# Interface replacements in an antibody against holo-[acyl-carrier-protein] synthase

The target is holo-[acyl-carrier-protein] synthase from Gammaproteobacteria, which attaches phosphopantetheine to acyl carrier protein. Its site is mostly helical, with a short loop and a mix of basic and hydrophobic side chains.

Target sequence: MMPTGTGIDIVEVERIKTILAQKNGPRFMQKILHASEISECQSYSNQAAYVAKRFAVKEAMAKALGTGIGTQLAFTDMYVEHDALGKPELKFTQDCTQRLNLQDKHVLLSIADEAAYAVAHVMLFAK

Starting antibody Fv: VH: QVHLQQSGAELLRPGTSVKMSCKASGYNFTSYDLGWTKQRPGHGLEWIGDILPGLSVINYNEKFKGKATLTADKSSSTAYMQFSSLTSEDSAIYYCARDDGNPSDEDDEDYWGQGTSVTVSS VL: DIILTQDELSNPVTSGESVSISCRSSKSLLSNKGGDNLNWFLQRPGQSPQLLIYLASNRESGVSDRFSGSGSGTDFTLEISRVKAEDVGVYYCQQDLGAQLTFGGGTKLEIK

Predicted complex (target, then binder):
């Protein structure tokens, strides 16, 4: 089985922290995070790291598809959940899944971070 | 001394495209949202979209998806908005504006460009 | 989309009087962090809009203390005391709660 796409993105946490400190910080979160992620983020002490990881994930997915973020794939169309073992999984709204035929794809996700950076890698496979 | 300088007035034919500019000075261009707003003569304000140049985060009003394209050139501190397939309904003044960024900085204010007048006629 | 409704003023205002301008939202503008995401702008004739009030009640730097914002949730008011000729123009409310910004239809202030 051959991958049909791959994408990687790296994000500086301090850049996210600076944006979140602005008057527009809450609105930036609304632009990047799905509603479920906004709720989850409220419980985190380091919200900048949380948002940096989600931003990196969503950019990596856009690169793997080759669409970029835009009319076909928006930031808020995507959200991350974790399985019972804590493995991150990328999920999509119903509209997005239908629009991009994501029901026909396996979407694999890996996230790594350090104090200064968040990195995400996405691989796509046909089912 | 934040300043947003917009490009000059445009007179265009239906079916063509226009790309207008907004040159920013006096602040860190990559750190603030820059938004675009439409105002037709005798009408109110209508938000088109915004761009955060440092991360290239772009958000559009649904009405303008596919119609407007927002870009930014970090090296020249200039934002651009392109409208395609012009009609008479696109005749308006278009404003760029920087959002007030830091709530703890009392000198950090909203700033609007002077507007770009677009007239679409045959 | 969040719809903002502004009423028209029924009559021109006498200089020196006070006026109230209303803005009603189709949804609550109160954020999870406890602020109301409602801004007020003035557009004077022939000029770009100017921010007056942010987060419903905070006066922007350099704005006269004659301007006061109040309200919460879905109902907001801009109060202008001792109205002057320089206050003539159209007043817009704007919500910035989510990614989609909207403006109210505007309220024109005229002085007789």
């Amino acid at each position: 089985m051959m991958p049909t796409g791959t994408g990687i993105d790296i994000v500086e946490v301090e850049r996210i922290k600076t944006i979140l400190a602005q008057k527009n910080g809450p609105r930036f979160m609304q632009k990047i995070l799905h509603a479920s992620e906004i709720s989850e983020c409220q419980s985190y002490s380091n919200q900048a790291a949380y948002v940096a990881k989600r931003f990196a994930v969503k950019e990596a997915m856009a690169k793997a598809l080759g669409t970029g973020i835009g009319t076909q794939l928006a930031f808020t169309d995507m959200y991350v959940e974790h399985d019972a073992l804590g493995k991150p999984e990328l999920k999509f709204t119903q509209d997005c899944t239908q629009r991009l035929n994501l029901q026909d794809k396996h979407v694999l996700l890996s996230i790594a971070d350090e104090a200064a950076y968040a990195v995400a890698h996405v691989m796509l496979f046909a089912k | 001394q934040v300043h947003l300088q917009q490009s000059g007035a445009e007179l265009l034919r239906p079916g063509t495209s226009v790309k207008m500019s907004c040159k920013a000075s006096g602040y860190n261009f990559t750190s603030y949202d820059l938004g675009w707003t439409k105002q037709r003569p005798g009408h109110g304000l209508e938000w088109i979209g915004d761009i955060l140049p440092g991360l290239s985060v772009i958000n559009y009003n649904e009405k303008f998806k596919g119609k407007a394209t927002l870009t930014a050139d970090k090296s020249s501190s200039t934002a651009y908005m392109q409208f395609s397939s012009l009609t008479s309904e696109d005749s308006a003044i278009y404003y760029c504006a920087r959002d007030d960024g830091n709530p703890s900085d009392e000198d950090d204010e909203d700033y609007w460009g002077q507007g770009t007048s677009v007239t679409v006629s045959s | 989309d969040i719809i903002l409704t502004q009423d028209e003023l029924s009559n021109p205002v006498t200089s020196g009087e006070s006026v109230s301008i209303s803005c009603r939202s189709s949804k609550s503008l109160l954020s999870n962090k406890g602020g109301d995401n409602l801004n007020w702008f003035l557009q004077r004739p022939g000029q770009s809009p100017q921010l007056l009030i942010y987060l419903a009640s905070n006066r922007e730097s350099g704005v006269s203390d004659r301007f006061s914002g109040s309200g919460s949730g879905t109902d907001f008011t801009l109060e202008i005391s001792r109205v002057k000729a320089e206050d003539v123009g159209v007043y817009y409310c704007q919500q910035d709660l989510g990614a989609q910004l909207t403006f109210g239809g505007g309220t024109k202030l005229e002085i007789k």

Numbering is sequential along each chain. All structures and effects on binding are computed, reflecting a prediction model's assessment of the interface rather than measurement. Each variant is compared with the parent, the best design so far, and only improvements are carried forward.

## Variant 1

Heavy-chain Asp50→Asn + light-chain Ala99→Val alters an aspartate salt-bridged to target Arg27 and Lys31, and an alanine whose backbone hydrogen-bonds to that arginine. The predicted verdict is strongly destabilizing for binding.

Asparagine keeps only a hydrogen bond to target Lys31, while valine packs against target Gln30 and Lys31. Lost charge pairing is the likely cause, although neither replacement is tested alone.

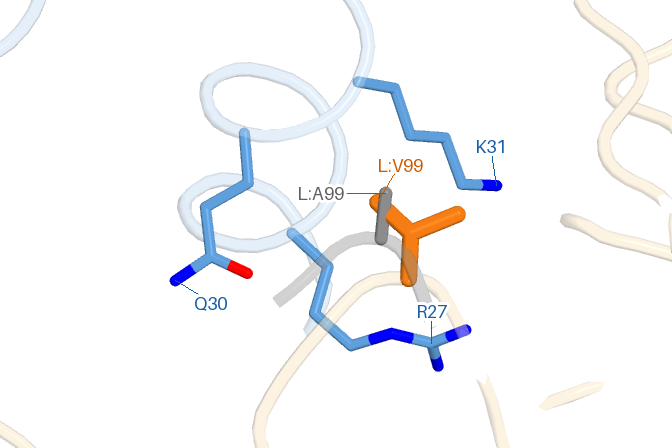
Light-chain Ala99→Val, with the old side chain gray, the new one orange, and target Arg27, Gln30 and Lys31 blue. Dashes in these pictures mark polar contacts in a single prediction; the discussion ignores those that don't recur across predictions.

## Variant 2

Light-chain Asn32→Ser shortens a residue that grazes target Gln42. After the replacement, predicted affinity is about the same.

Serine makes no lasting contact, suggesting that the original one contributes little.

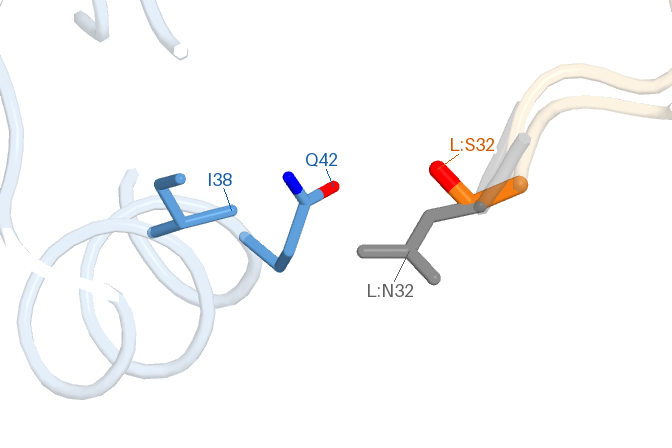
Light-chain Asn32→Ser with target Ile38 and Gln42.

## Variant 3

Heavy-chain Leu55→Arg puts a charge where leucine rests against target Arg15, Ile19, Phe28 and Phe55. If it goes ahead, the parent is expected to be roughly matched as a binder.

Arginine still contacts target Phe55, forms salt bridges with target Asp9 and Glu59, and hydrogen-bonds to the target Ile10 backbone. These polar gains may only offset the lost packing.

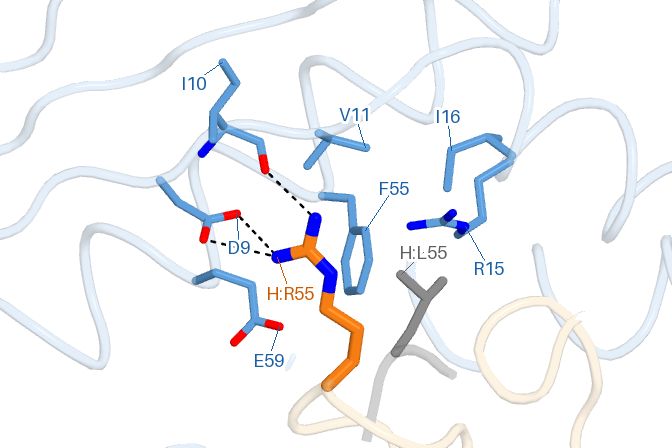
Heavy-chain Leu55→Arg with target Asp9, Ile10, Arg15, Phe55 and Glu59.

## Variant 4

Light-chain Gly98→Ser adds a side chain where the backbone hydrogen-bonds to target Arg27. The model estimates that this boosts binding, and the variant becomes the parent.

That bond persists, and new contacts appear elsewhere. Light-chain Asp96 forms a salt bridge with target Lys23, light-chain Leu55 packs against the same lysine, and light-chain Lys33 bonds to the target Leu20 backbone. Being less flexible than glycine, serine may steady its loop and so position the light chain.

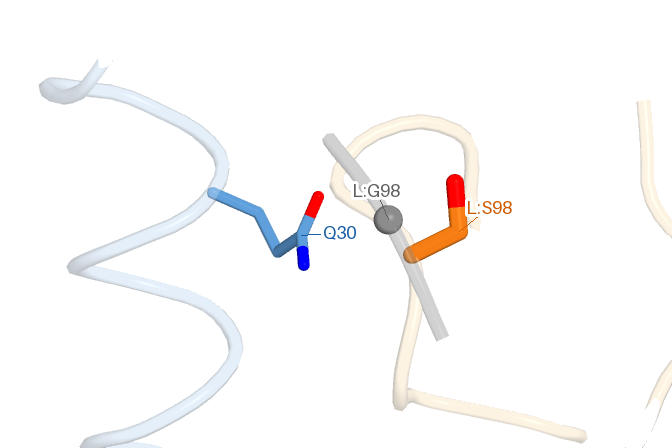
Light-chain Gly98→Ser with target Gln30.

## Variant 5

Heavy-chain Asp99→Tyr + Gly101→Tyr introduces two aromatic rings into CDR-H3. The aspartate pairs with target Lys23 and hydrogen-bonds to target Asn24, while the glycine bonds backbone to backbone with that lysine. In this variant, modelled recognition of the target is about equal to the parent's.

Both tyrosines bond to target Lys23 through their backbones, and the second also packs against it, perhaps compensating for the lost salt bridge.

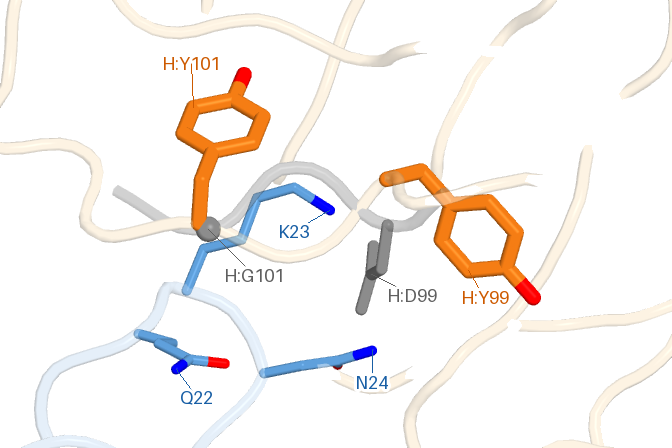
Heavy-chain Asp99→Tyr + Gly101→Tyr with target Gln22, Lys23 and Asn24.

## Variant 6

Heavy-chain Gly101→His changes only the glycine bonded to the target Lys23 backbone. The replacement is predicted to disfavor complex formation.

Histidine loses the bond and merely brushes the lysine, which also loses contact with heavy-chain Pro103. Because tyrosine was accommodated in variant 5, altered loop geometry is a likelier explanation than bulk alone.

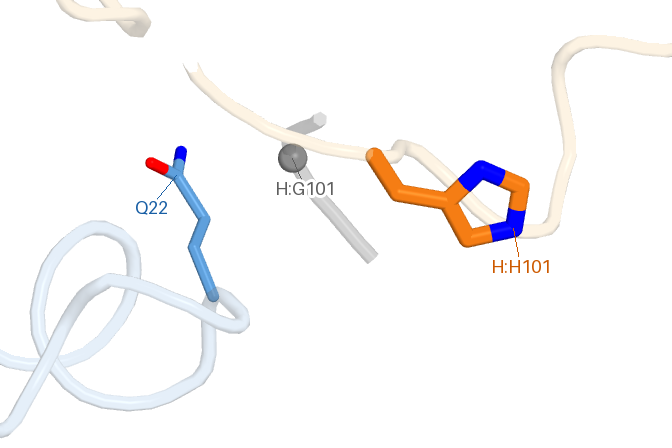
Heavy-chain Gly101→His with target Gln22.

## Variant 7

Heavy-chain Asp33→Glu lengthens an acid that hydrogen-bonds to target Asn24 and forms a salt bridge with target Lys31. The computed verdict is stabilizing for binding, and the replacement is carried forward.

Glutamate keeps both interactions. Heavy-chain Tyr32 and Val57 gain packing against target Gln22 and Phe28, respectively, and the light-chain Leu97 backbone bonds to target Gln30, although heavy-chain Leu55 loses some packing. The extra reach may let the interface settle while preserving the charge pair.

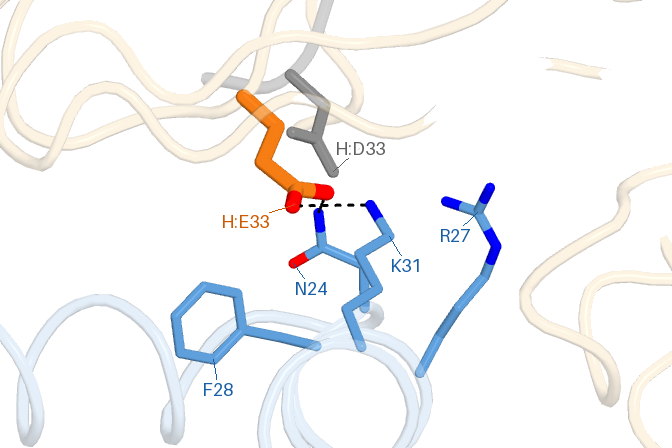
Heavy-chain Asp33→Glu with target Asn24, Arg27, Phe28 and Lys31.

## Variant 8

Heavy-chain Asn59→Arg + light-chain Glu60→Ala replaces an asparagine lying against target Lys31 and a glutamate salt-bridged to target Lys23. If both go ahead, the parent is expected to be much the better binder.

The antibody adopts a different pose. Arginine bonds to the backbones of target Gln22 and Lys23 and contacts target Pro26, while alanine has no stable partner. Added net positive charge probably suits this basic site poorly, but the two effects cannot be separated.

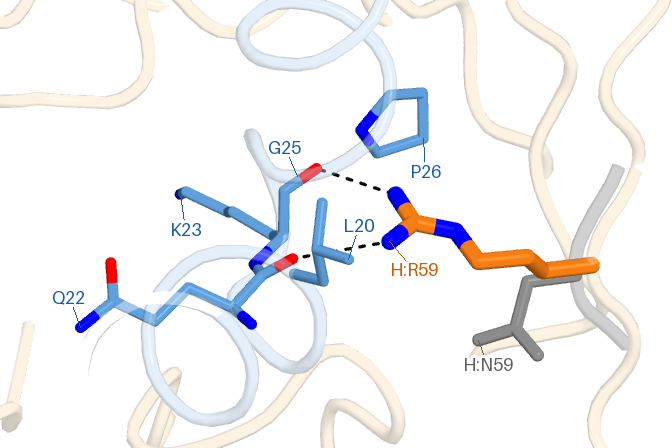
Heavy-chain Asn59→Arg with target Gln22, Lys23 and Pro26, the old binder overlaid on the new pose.

## Variant 9

Heavy-chain Gly101→Asn + light-chain Leu101→Gly changes the glycine bonded to target Lys23 and a leucine packed against target Arg27. In this variant, predicted recognition is far poorer than in the parent.

Each new residue only skims its partner. Losing the backbone bond, the leucine packing or both could explain the decline.

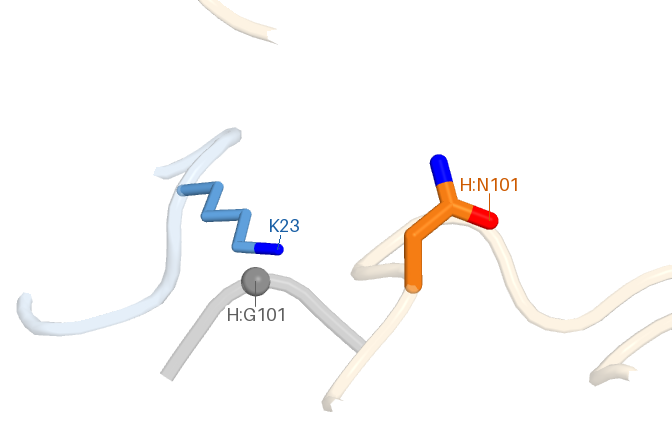
Heavy-chain Gly101→Asn with target Lys23, the old binder overlaid on the new pose.

## Variant 10

Light-chain Lys33→Val removes a lysine in marginal contact with target Pro26 and Gln47. The model estimates that this diminishes binding.

Valine just reaches target Gln42. Heavy-chain Val57 loses contact with target Phe28, and light-chain Leu97 loses its bond to target Gln30. The local contacts explain little, so the effect may be indirect.

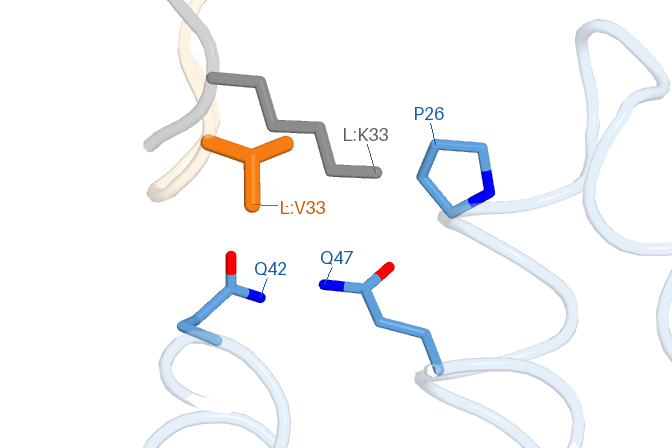
Light-chain Lys33→Val with target Pro26, Gln42 and Gln47.

## Variant 11

Heavy-chain Gly101→Lys + Asp110→Glu changes the glycine bonded to target Lys23 and an aspartate without a consistent target contact. Modelled recognition is improved over the parent, and both replacements are carried forward.

The new lysine keeps the backbone bond and packs against target Lys23, which the glutamate only grazes. The heavy-chain Asp99 backbone gains bonds to target Lys23 and Asn24. Adding packing while retaining the backbone pairing may help, although neither replacement can be credited alone.

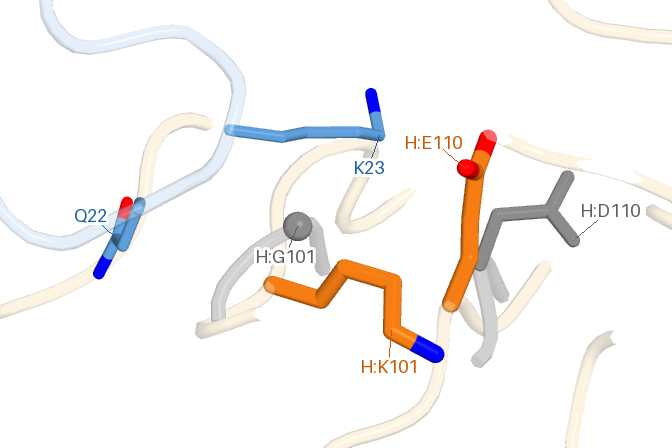
Heavy-chain Gly101→Lys + Asp110→Glu with target Gln22 and Lys23.

## Variant 12

Light-chain Ser98→Thr adds a methyl group to a residue whose backbone bonds to target Arg27. This is predicted to leave complex formation essentially unaffected.

The bond remains, although light-chain Leu97 loses its bond to target Gln30. Either small hydroxyl side chain appears to fit.

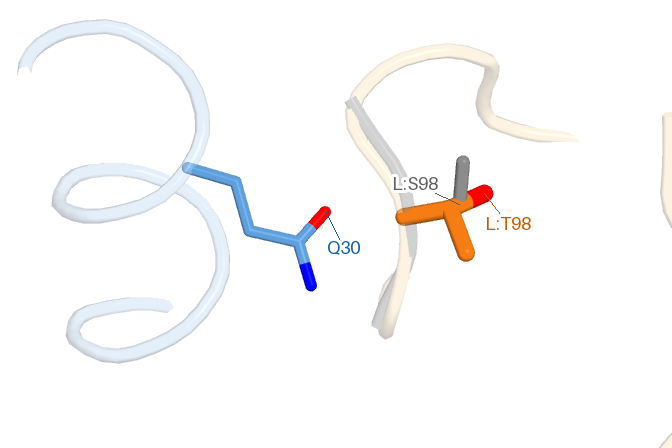
Light-chain Ser98→Thr with target Gln30.

## Variant 13

Light-chain Leu55→Tyr enlarges a residue packed against target Lys23. The predicted verdict is roughly neutral for binding.

Tyrosine keeps the packing and adds a hydrogen bond to that lysine's backbone. Losses elsewhere, including light-chain Ser31 against target Pro26, may cancel the gain.

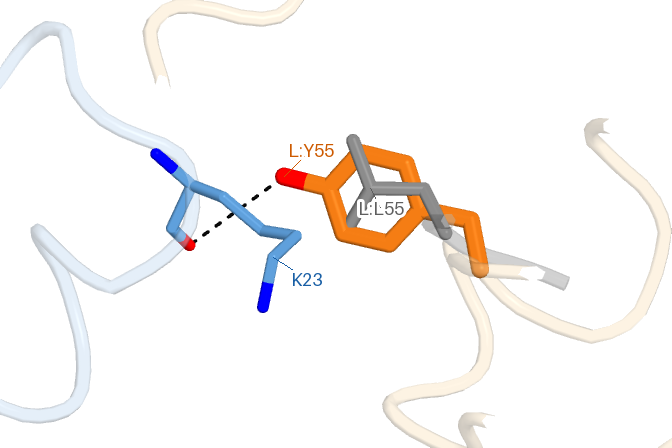
Light-chain Leu55→Tyr with target Lys23.

## Variant 14

Heavy-chain Pro103→Asp replaces a proline resting on target Gln22 and Lys23. After the replacement, predicted affinity is much lower.

Aspartate makes only a glancing contact with target Ala21 and forms no salt bridge. Proline probably supplies both a packing surface and loop rigidity that the acid cannot.

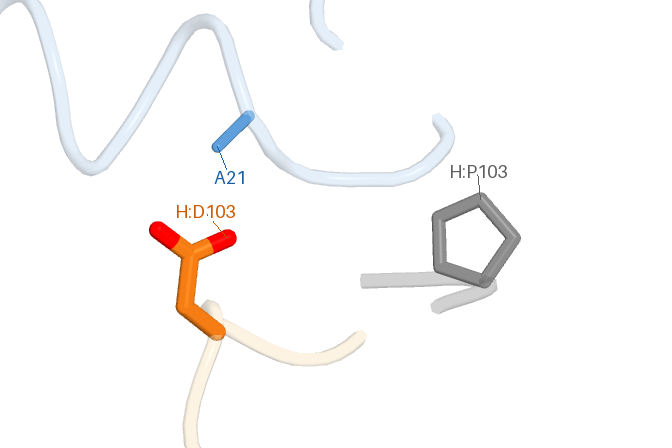
Heavy-chain Pro103→Asp with target Ala21, the old binder overlaid on the new pose.

## Variant 15

Light-chain Leu101→Thr places a smaller, polar residue where leucine lies against target Arg27. If it goes ahead, the parent is expected to remain by far the better binder.

Threonine hydrogen-bonds to the arginine, but the packing disappears, as do the heavy-chain Asp99 backbone bonds to target Lys23 and Asn24. Consistent with variant 9, this position seems to need nonpolar bulk.

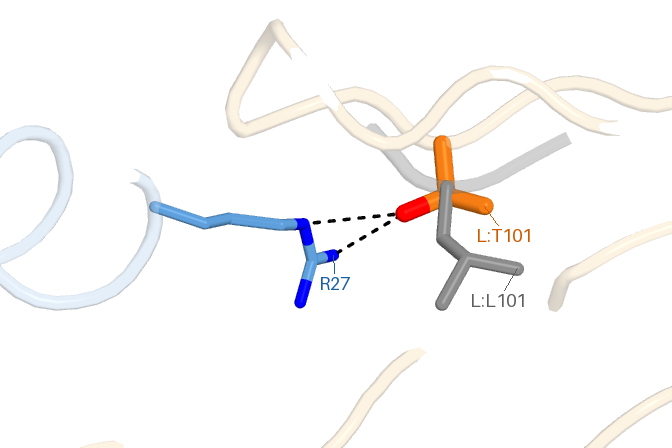
Light-chain Leu101→Thr with target Arg27.

## Variant 16

Light-chain Asn39→Arg + Ser98→Phe alters an asparagine lightly touching target Lys23 and the serine whose backbone bonds to target Arg27. The model estimates that the pair diminishes binding.

Phenylalanine keeps the bond and packs against target Gln30, while the new arginine brings positive charge close to target Lys23. That lysine gains salt bridges with heavy-chain Asp99 and Asp100, but target Gln22 and Ile19 lose heavy-chain contacts. Repulsion or a shifted fit may be responsible, with neither replacement isolated.

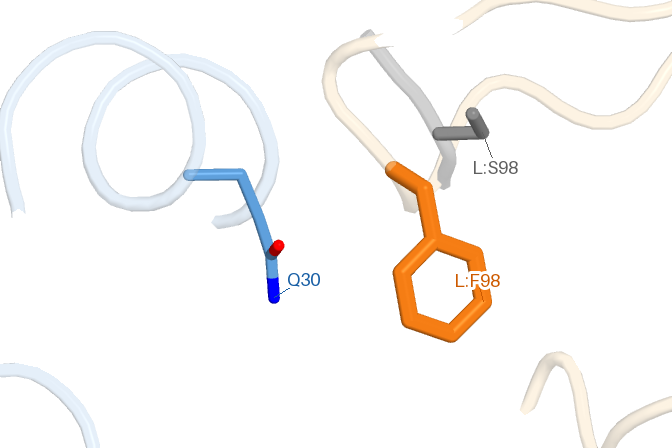
Light-chain Ser98→Phe with target Gln30.

## Variant 17

Heavy-chain Ser31→Asp + Asp100→Tyr changes two residues facing the target loop. The serine backbone bonds to target Gln22, while the original aspartate packs against target Gln22 and Asn24 and bonds to the backbones of target Lys23 and Asn24. In this variant, predicted recognition is about equal to the parent's.

The new aspartate has no persistent contact, and tyrosine packs against target Lys23. Gains elsewhere, including a bond from heavy-chain Glu33 to target Asn24, may balance the losses.

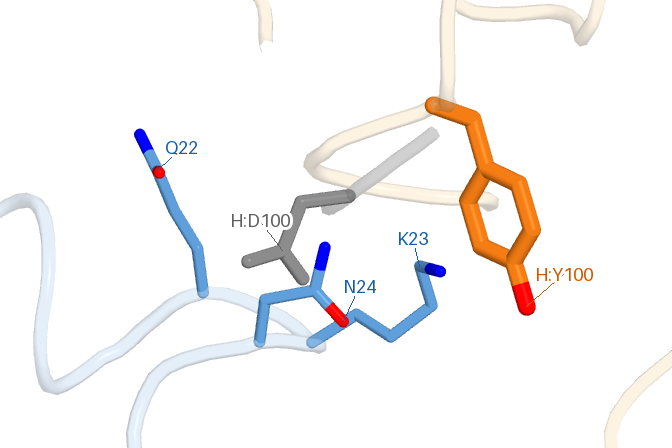
Heavy-chain Asp100→Tyr with target Gln22, Lys23 and Asn24.

## Final design

Variant 11 is the best overall, carrying heavy-chain Asp33→Glu + Gly101→Lys + Asp110→Glu and light-chain Gly98→Ser. It is predicted to bind far better than the starting antibody, and its interface is modelled with confidence.

Final sequence: VH: QVHLQQSGAELLRPGTSVKMSCKASGYNFTSYELGWTKQRPGHGLEWIGDILPGLSVINYNEKFKGKATLTADKSSSTAYMQFSSLTSEDSAIYYCARDDKNPSDEDDEEYWGQGTSVTVSS VL: DIILTQDELSNPVTSGESVSISCRSSKSLLSNKGGDNLNWFLQRPGQSPQLLIYLASNRESGVSDRFSGSGSGTDFTLEISRVKAEDVGVYYCQQDLSAQLTFGGGTKLEIK

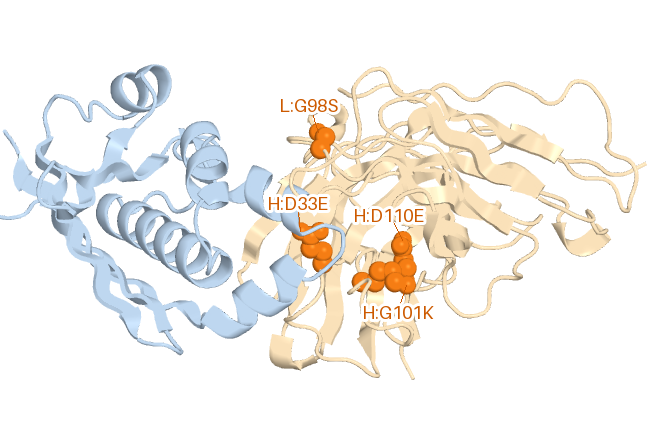
The final complex, with the target pale blue, the binder pale orange and side chains that differ from the start as orange spheres.

## What the target wants from a binder

At target Arg27 and Lys31, the predictions favor acids supported by nonpolar packing. Heavy-chain Glu33 and Asp50 supply the salt bridges, and light-chain Leu101 lies against the arginine. Serine or threonine suits light-chain position 98, whose backbone bonds to the same residue.

At the target Gln22–Asn24 loop, they favor heavy-chain Pro103 and a residue at heavy-chain position 101 that preserves the backbone pairing, as lysine does alongside heavy-chain Glu110. Light-chain Asp96 and either leucine or tyrosine at light-chain position 55 help surround target Lys23.

Heavy-chain Leu52, Leu55 and Val57 cover the hydrophobic patch of target Ile19, Phe28, Ile32, Phe55 and Phe75. Arginine is tolerated at heavy-chain position 55, where it reaches target acids.

The predictions argue against small or polar residues at light-chain position 101, aspartate at heavy-chain position 103, histidine at heavy-chain position 101 and valine at light-chain position 33. Less certainly, because the evidence comes from paired replacements, they disfavor neutralizing heavy-chain Asp50 or placing arginine beside target Lys23 or Lys31.